# Recognition of HmoB by a helical minibinder

The target, the heme-degrading monooxygenase HmoB: MLSQISFTFGSMPVLLEIIKKHPDRDFRLLQATGDNSKLALFDLSGKPTIFNSPITLETLYSVGNDKFKGILHFESFELGTEDKNLLRKQAKIALDSADHSKMTTGYMFSRPDQTNATILITTWTNAVAIDDWTSSTDFAPLAGYMDHSPRSVYYYEDYRPAE

The starting binder, 82 residues long: SRFEEALRELIAAAESASSLDEAKAAVYRIARRKALEADNEPHTDEQDRYTALLRNVFHAVRVGKSKQEIIDALQEYLRKYQ

Folding the sequences together gives this model.
Amino acid sequence: MLSQISFTFGSMPVLLEIIKKHPDRDFRLLQATGDNSKLALFDLSGKPTIFNSPITLETLYSVGNDKFKGILHFESFELGTEDKNLLRKQAKIALDSADHSKMTTGYMFSRPDQTNATILITTWTNAVAIDDWTSSTDFAPLAGYMDHSPRSVYYYEDYRPAE
Amino acid sequence: SRFEEALRELIAAAESASSLDEAKAAVYRIARRKALEADNEPHTDEQDRYTALLRNVFHAVRVGKSKQEIIDALQEYLRKYQ
């Protein structure tokens, strides 16, 4: 289990130069589904970040392997403390109940710089498996937190390996 | 366009449903079939945007609290392609 990871956004030339300059790090270069201009670089090395503008995530729970390979489904929930704690309990159930032949990596994170946030990152062998999981009975309790409201913010994005 | 045709089919399926649960099931089934078809196609920019649209459809199904909410969300997506 990785204790923390970090990621950053950037242009292809900038991100490729970071990869070239740090051959000792375990990176994933990803491209948003539906928007090929949006690129993310994840550092899975477990070392202090070398990004100029990092988002750092601390692990709360994990299932599967630690490779973060395949199609990446990213979810961010910003919730008040009571809802955050309930969401985290329900998210563990959703991660545990997934078909782990298709969800290869599954992680729940906190953000040290934003204590109201919970991040789910899952990686999948195929995109339809994501839809099957997010439509499942064990995932259904999380649906109540997937609306933008005055007291909550929700965001999701899918990524694939960049070409 | 493929995007418009898919959304019109999904909207029609939701409109034909007699309940929220039936609407969710009908839209999910059609969107899932389309997503499977798209997964088997060459990965072009258009295919990638279509896959992203279908992901948004699945989201609308998950968060919909009534049949009309699902229809309204799908109609909003459709307006982007008209």

The site on HmoB combines an acidic helix (A127 to S135), a strand surface (Y154, Y156, D158, R160), a hydrophobic patch (F139, A143, M146) and the loop around T33. The binder meets it mainly with its second and third helices. All structures and binding effects described here come from computation, not experiment. Each mutant is built on the incumbent, the best design so far, and compared with it.

## The central acids and their surroundings

The first mutant is R55Y. Binder R55, on helix 3, forms salt bridges with target D131 and D158. From what the model says, R55Y likely diminishes binding severely. No reliable complex emerges, probably because a neutral ring cannot balance the neighboring carboxylates.

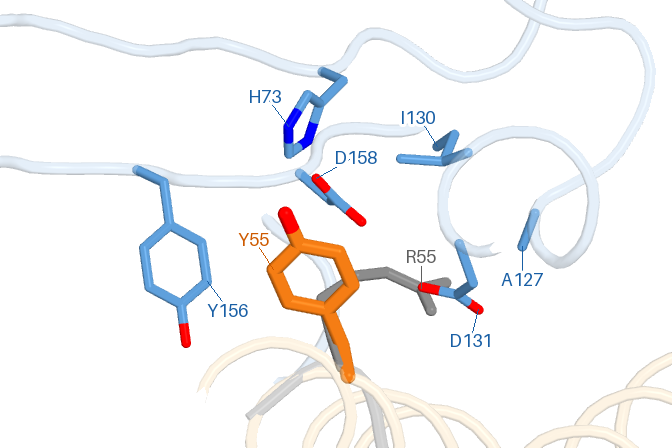
R55Y overlaid on the incumbent's pose near target D131 and D158, with the old side chain gray, the new one orange and target residues blue. Only one of the repeated predictions is pictured each time, with dashes for its possible hydrogen bonds; the text follows the consensus of the predictions, so the two can differ.

R55K puts lysine between the same acids. This binder is a far weaker predicted hit than the incumbent, and its placement is uncertain. Charge alone seems insufficient: lysine lacks the reach and the broad hydrogen-bonding head of arginine.

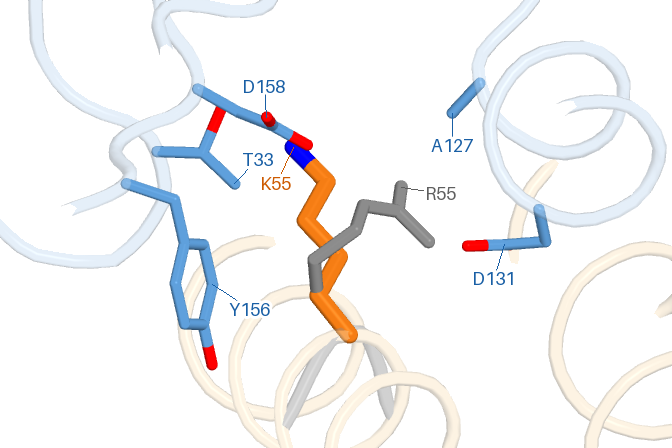
R55K overlaid on the incumbent's pose, with target D131, Y156 and D158.

D39A removes a helix 2 carboxylate that only grazes target N126, A127 and V128. In this binder, the mutation sharply reduces predicted binding. The model cannot settle on a docking arrangement, a loss that such faint contacts do not explain.

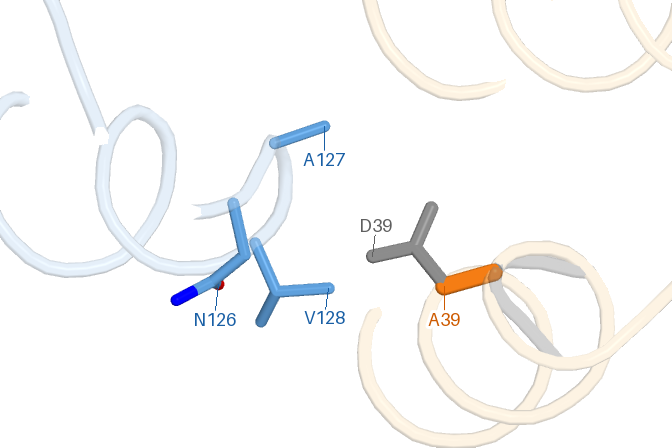
D39A overlaid on the incumbent's pose, beside target N126, A127 and V128.

## The edge of the hydrophobic patch

R62I replaces a helix 3 arginine that hydrogen-bonds to target T134 and lies against T134 and F139. In this mutant, the modelled interaction is greatly weakened, and no dependable pose remains. Isoleucine is hydrophobic enough for F139, but it is short and cannot supply the hydrogen bond.

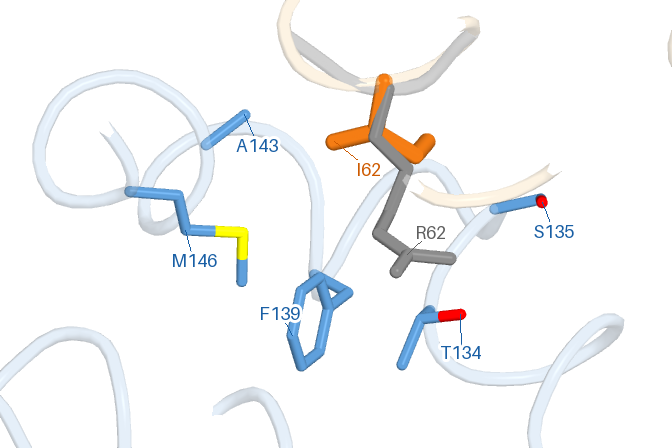
R62I overlaid on the incumbent's pose, near target T134 and F139.

R62Q offers the same target residues a neutral amide. The model indicates that it likely diminishes binding drastically, again without a trustworthy complex. Since glutamine can hydrogen-bond, the two mutants together suggest that arginine's length or charge also matters.

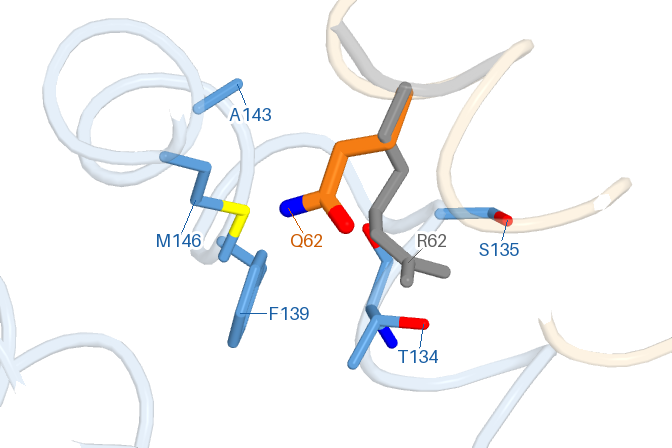
R62Q overlaid on the incumbent's pose, near target T134, F139 and M146.

## Along the acidic helix and the strands

Y28H changes a helix 2 tyrosine that hydrogen-bonds to target D132 and rests on S135. The binder with Y28H is a stronger predicted hit and becomes the incumbent. H28 hydrogen-bonds to S135 instead, while binder R55 gains packing against target I130 and Y156. The smaller ring may let the binder seat more closely.

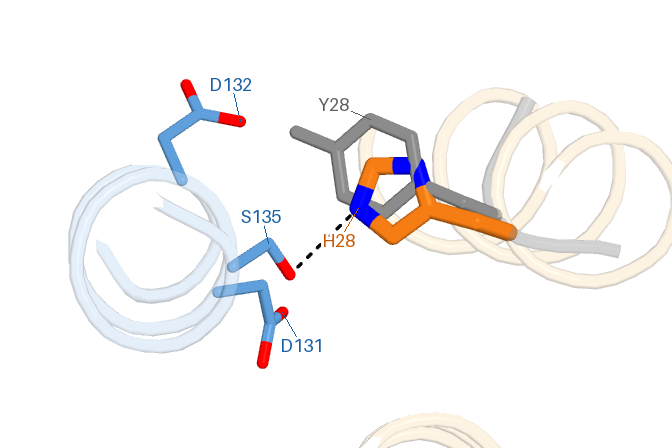
Y28H beside target D131, D132 and S135.

The next mutant combines A35E, R55M and V63L. In the incumbent, A35 brushes target V128 and V63 packs against M146, while R55 bridges D131 and D158, hydrogen-bonds to the A127 backbone and lies along I130 and Y156. Together, the mutations reduce predicted binding heavily and leave the pose unresolved. Losing R55 is a plausible cause, given the earlier mutants, but the other mutations may contribute.

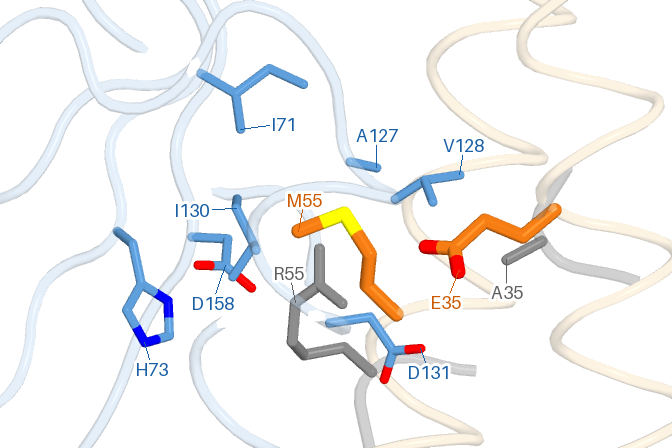
R55M and A35E, with target A127, V128, D131 and D158.

H43F, N56A and F58Y also come together. Binder H43, in a loop, hydrogen-bonds to and packs against target R160; N56 hydrogen-bonds to Y156; F58 leans on D131. The computed interaction is much weakened. F43 and Y58 keep their packing, but the hydrogen bonds to R160 and Y156 vanish. Binder T51 also leaves target T33, and R55 leaves Y156. The missing polar contacts may be responsible, though no mutation can be singled out.

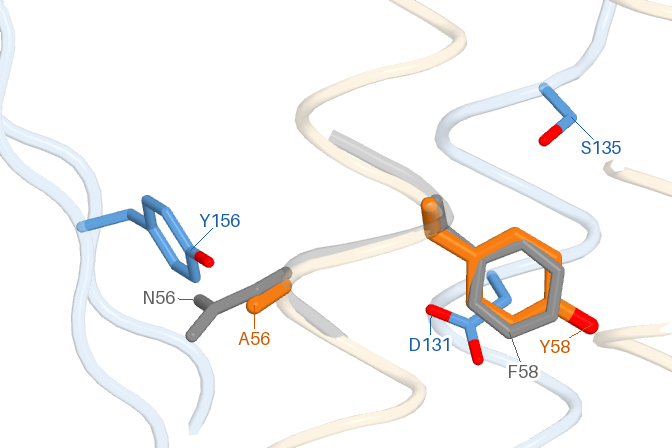
F58Y and N56A, with target D131, S135 and Y156.

A35L enlarges the binder alanine that skims target V128. According to the model, it likely diminishes binding. L35 packs against target A127 and V128, and binder H28 and R62 gain contacts with D131 and A143, respectively. However, binder R55 loses its D131 salt bridge and Y156 packing, and D45 its hydrogen bond to target N36. The local gain may come at the price of a shifted interface.

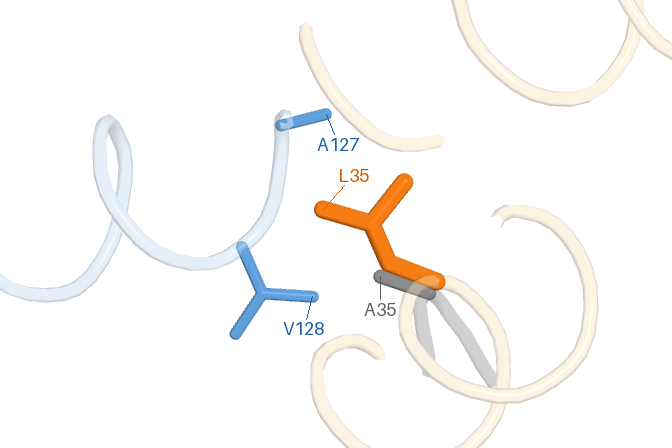
A35L against target A127 and V128.

## The T33 loop and the binder's third helix

L36D, D48N and A52S are made at once. Binder L36 packs against target V128 and A52 against T33, while D48 touches T33, hydrogen-bonds to the G34 backbone and pairs with R160. This binder is a much weaker predicted hit, with no well-defined orientation. Neutralizing a salt bridge and making nonpolar contacts polar could each be costly.

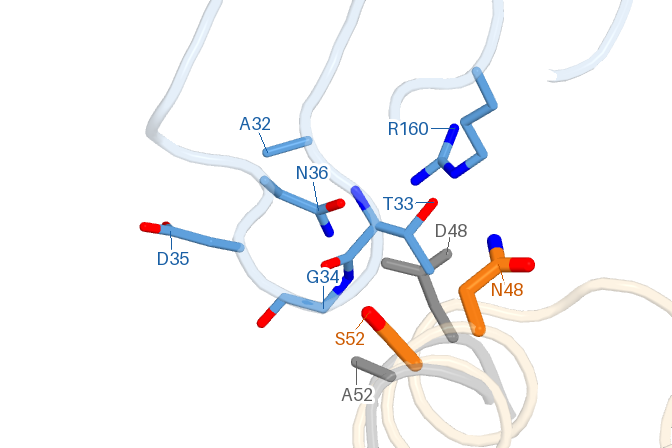
D48N and A52S overlaid on the incumbent's pose, near target T33, G34 and R160.

H43P, D45A and F58R alter the binder residues that contact target R160, N36 and D131, respectively. In this binder, the set reduces predicted binding steeply, and no convincing complex forms. Proline may distort the loop, alanine cannot keep the hydrogen bond to N36, and arginine replaces a packing ring; their effects cannot be separated.

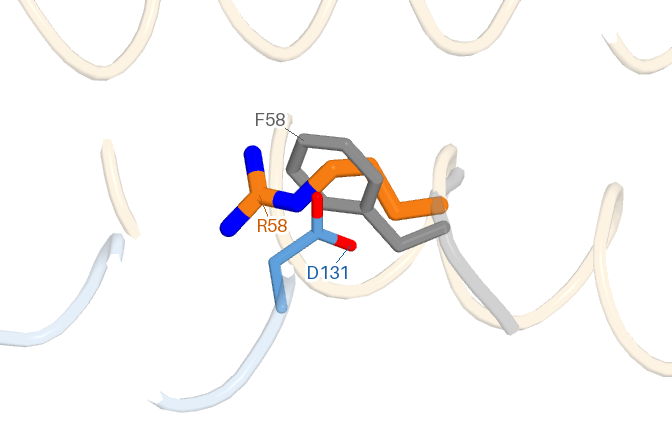
F58R beside target D131.

E46D shortens a helix 3 residue that makes no lasting contact with HmoB. The modelled interaction is weakened. D46 likewise stays clear of the target, yet binder R55 loses its packing on target Y156. Aspartate's lower helix propensity might act indirectly, but local contacts offer no explanation.

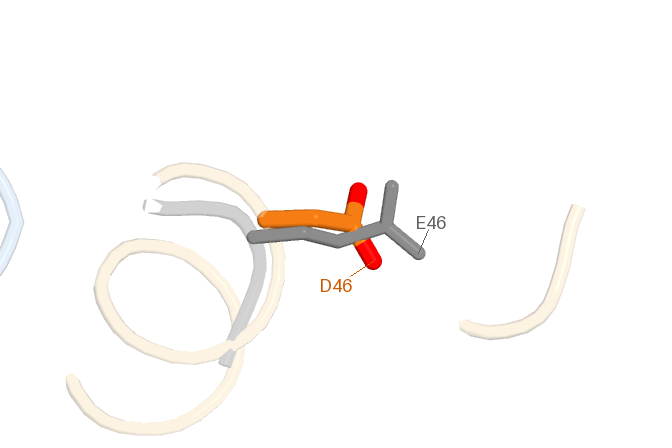
E46D, with no target residue close enough to be drawn.

T51E changes a binder threonine that sits against target T33. From what the model says, it likely diminishes binding. E51 only just reaches T33, and the links from binder D45 to target N36 and from R55 to Y156 disappear. A compact, neutral side chain seems to suit this spot better.

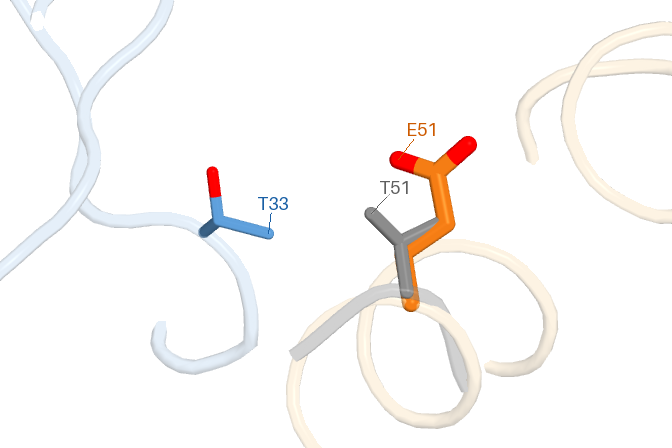
T51E next to target T33.

## Around D131 and V128

F58L replaces the binder ring resting on target D131. The resulting binder is a far weaker predicted hit. L58 still packs there, and binder H28 gains a hydrogen bond to D131, but R55 loses its salt bridge to that residue. Binder D45 and R49 also lose their contacts with target N36 and G34. Phenylalanine's particular shape may help hold helix 3 in position.

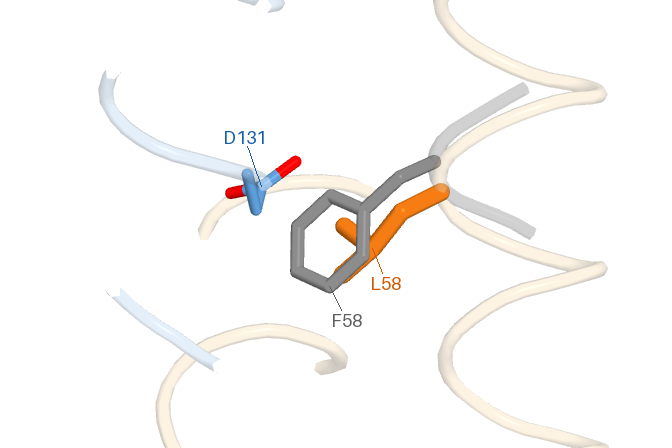
F58L against target D131.

A35L, L36E and D39E are combined on helix 2. Binder A35 grazes target V128, L36 packs against it, and D39 lightly touches N126 and A127. In this binder, the combination boosts predicted binding, and the mutant becomes the incumbent. L35 and E39 both pack against target A127 and V128, E36 retains V128, and E39 forms a salt bridge with R160. Target D131 gains a hydrogen bond from binder H28 and a salt bridge from R32. In exchange, binder D48 and R49 release target G34, and D45 packs on N36 rather than hydrogen-bonding to it. Since A35L alone scores worse, the benefit apparently depends on one or both glutamates, perhaps through the longer reach of E39.

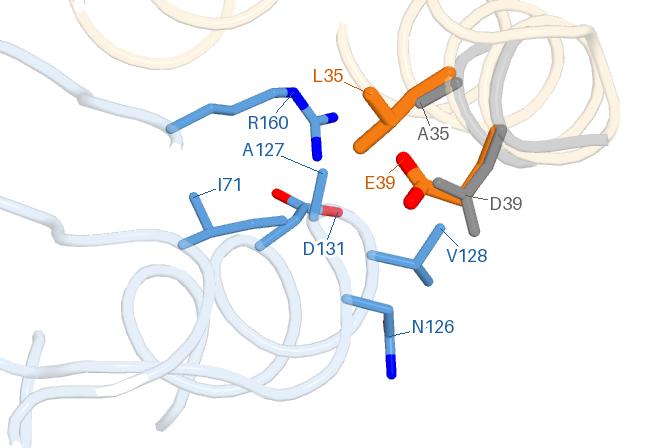
D39E and A35L, with target A127, V128 and R160.

## What HmoB asks of a binder

The best design carries Y28H, A35L, L36E and D39E. It is predicted to bind far better than the start, with a confidently modelled interface.

Its sequence: SRFEEALRELIAAAESASSLDEAKAAVHRIARRKLEEAENEPHTDEQDRYTALLRNVFHAVRVGKSKQEIIDALQEYLRKYQ

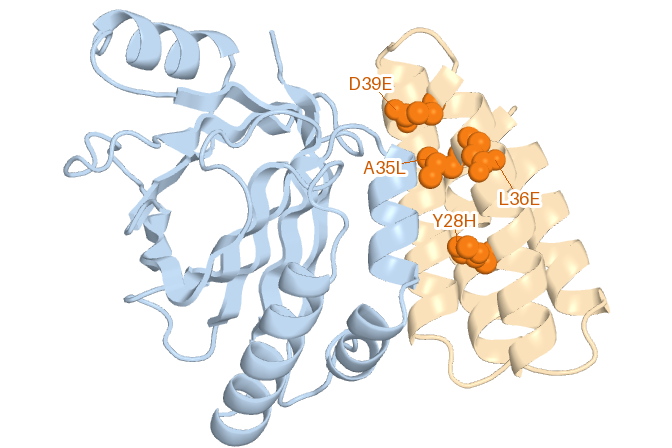
The final complex, with the target pale blue, the binder pale orange and side chains that differ from the start as orange spheres.

The predictions favor arginine at binder positions 55 and 62. R55 pairs with target D158, hydrogen-bonds to the A127 backbone and packs on I130 and Y156; R62 hydrogen-bonds to T134 and covers F139, A143 and M146. Beside the target's acidic helix, they favor phenylalanine at 58, histidine at 28, and L35, E36 and E39 as a set.

The design also keeps binder D48 paired with target R160, N56 and H59 on the strand tyrosines, and small residues at 51 and 52 near T33. Binder R32, V63 and K65 meet target D132, M146 and D147, respectively. Apart from position 51, none of these is tested alone.

The predictions argue against replacing either central arginine, trimming position 39 to alanine, placing glutamate at 51 or adding L35 by itself. Even conservative mutations such as R55K, F58L and E46D lower computed binding, so chemical similarity is a poor guarantee at this interface.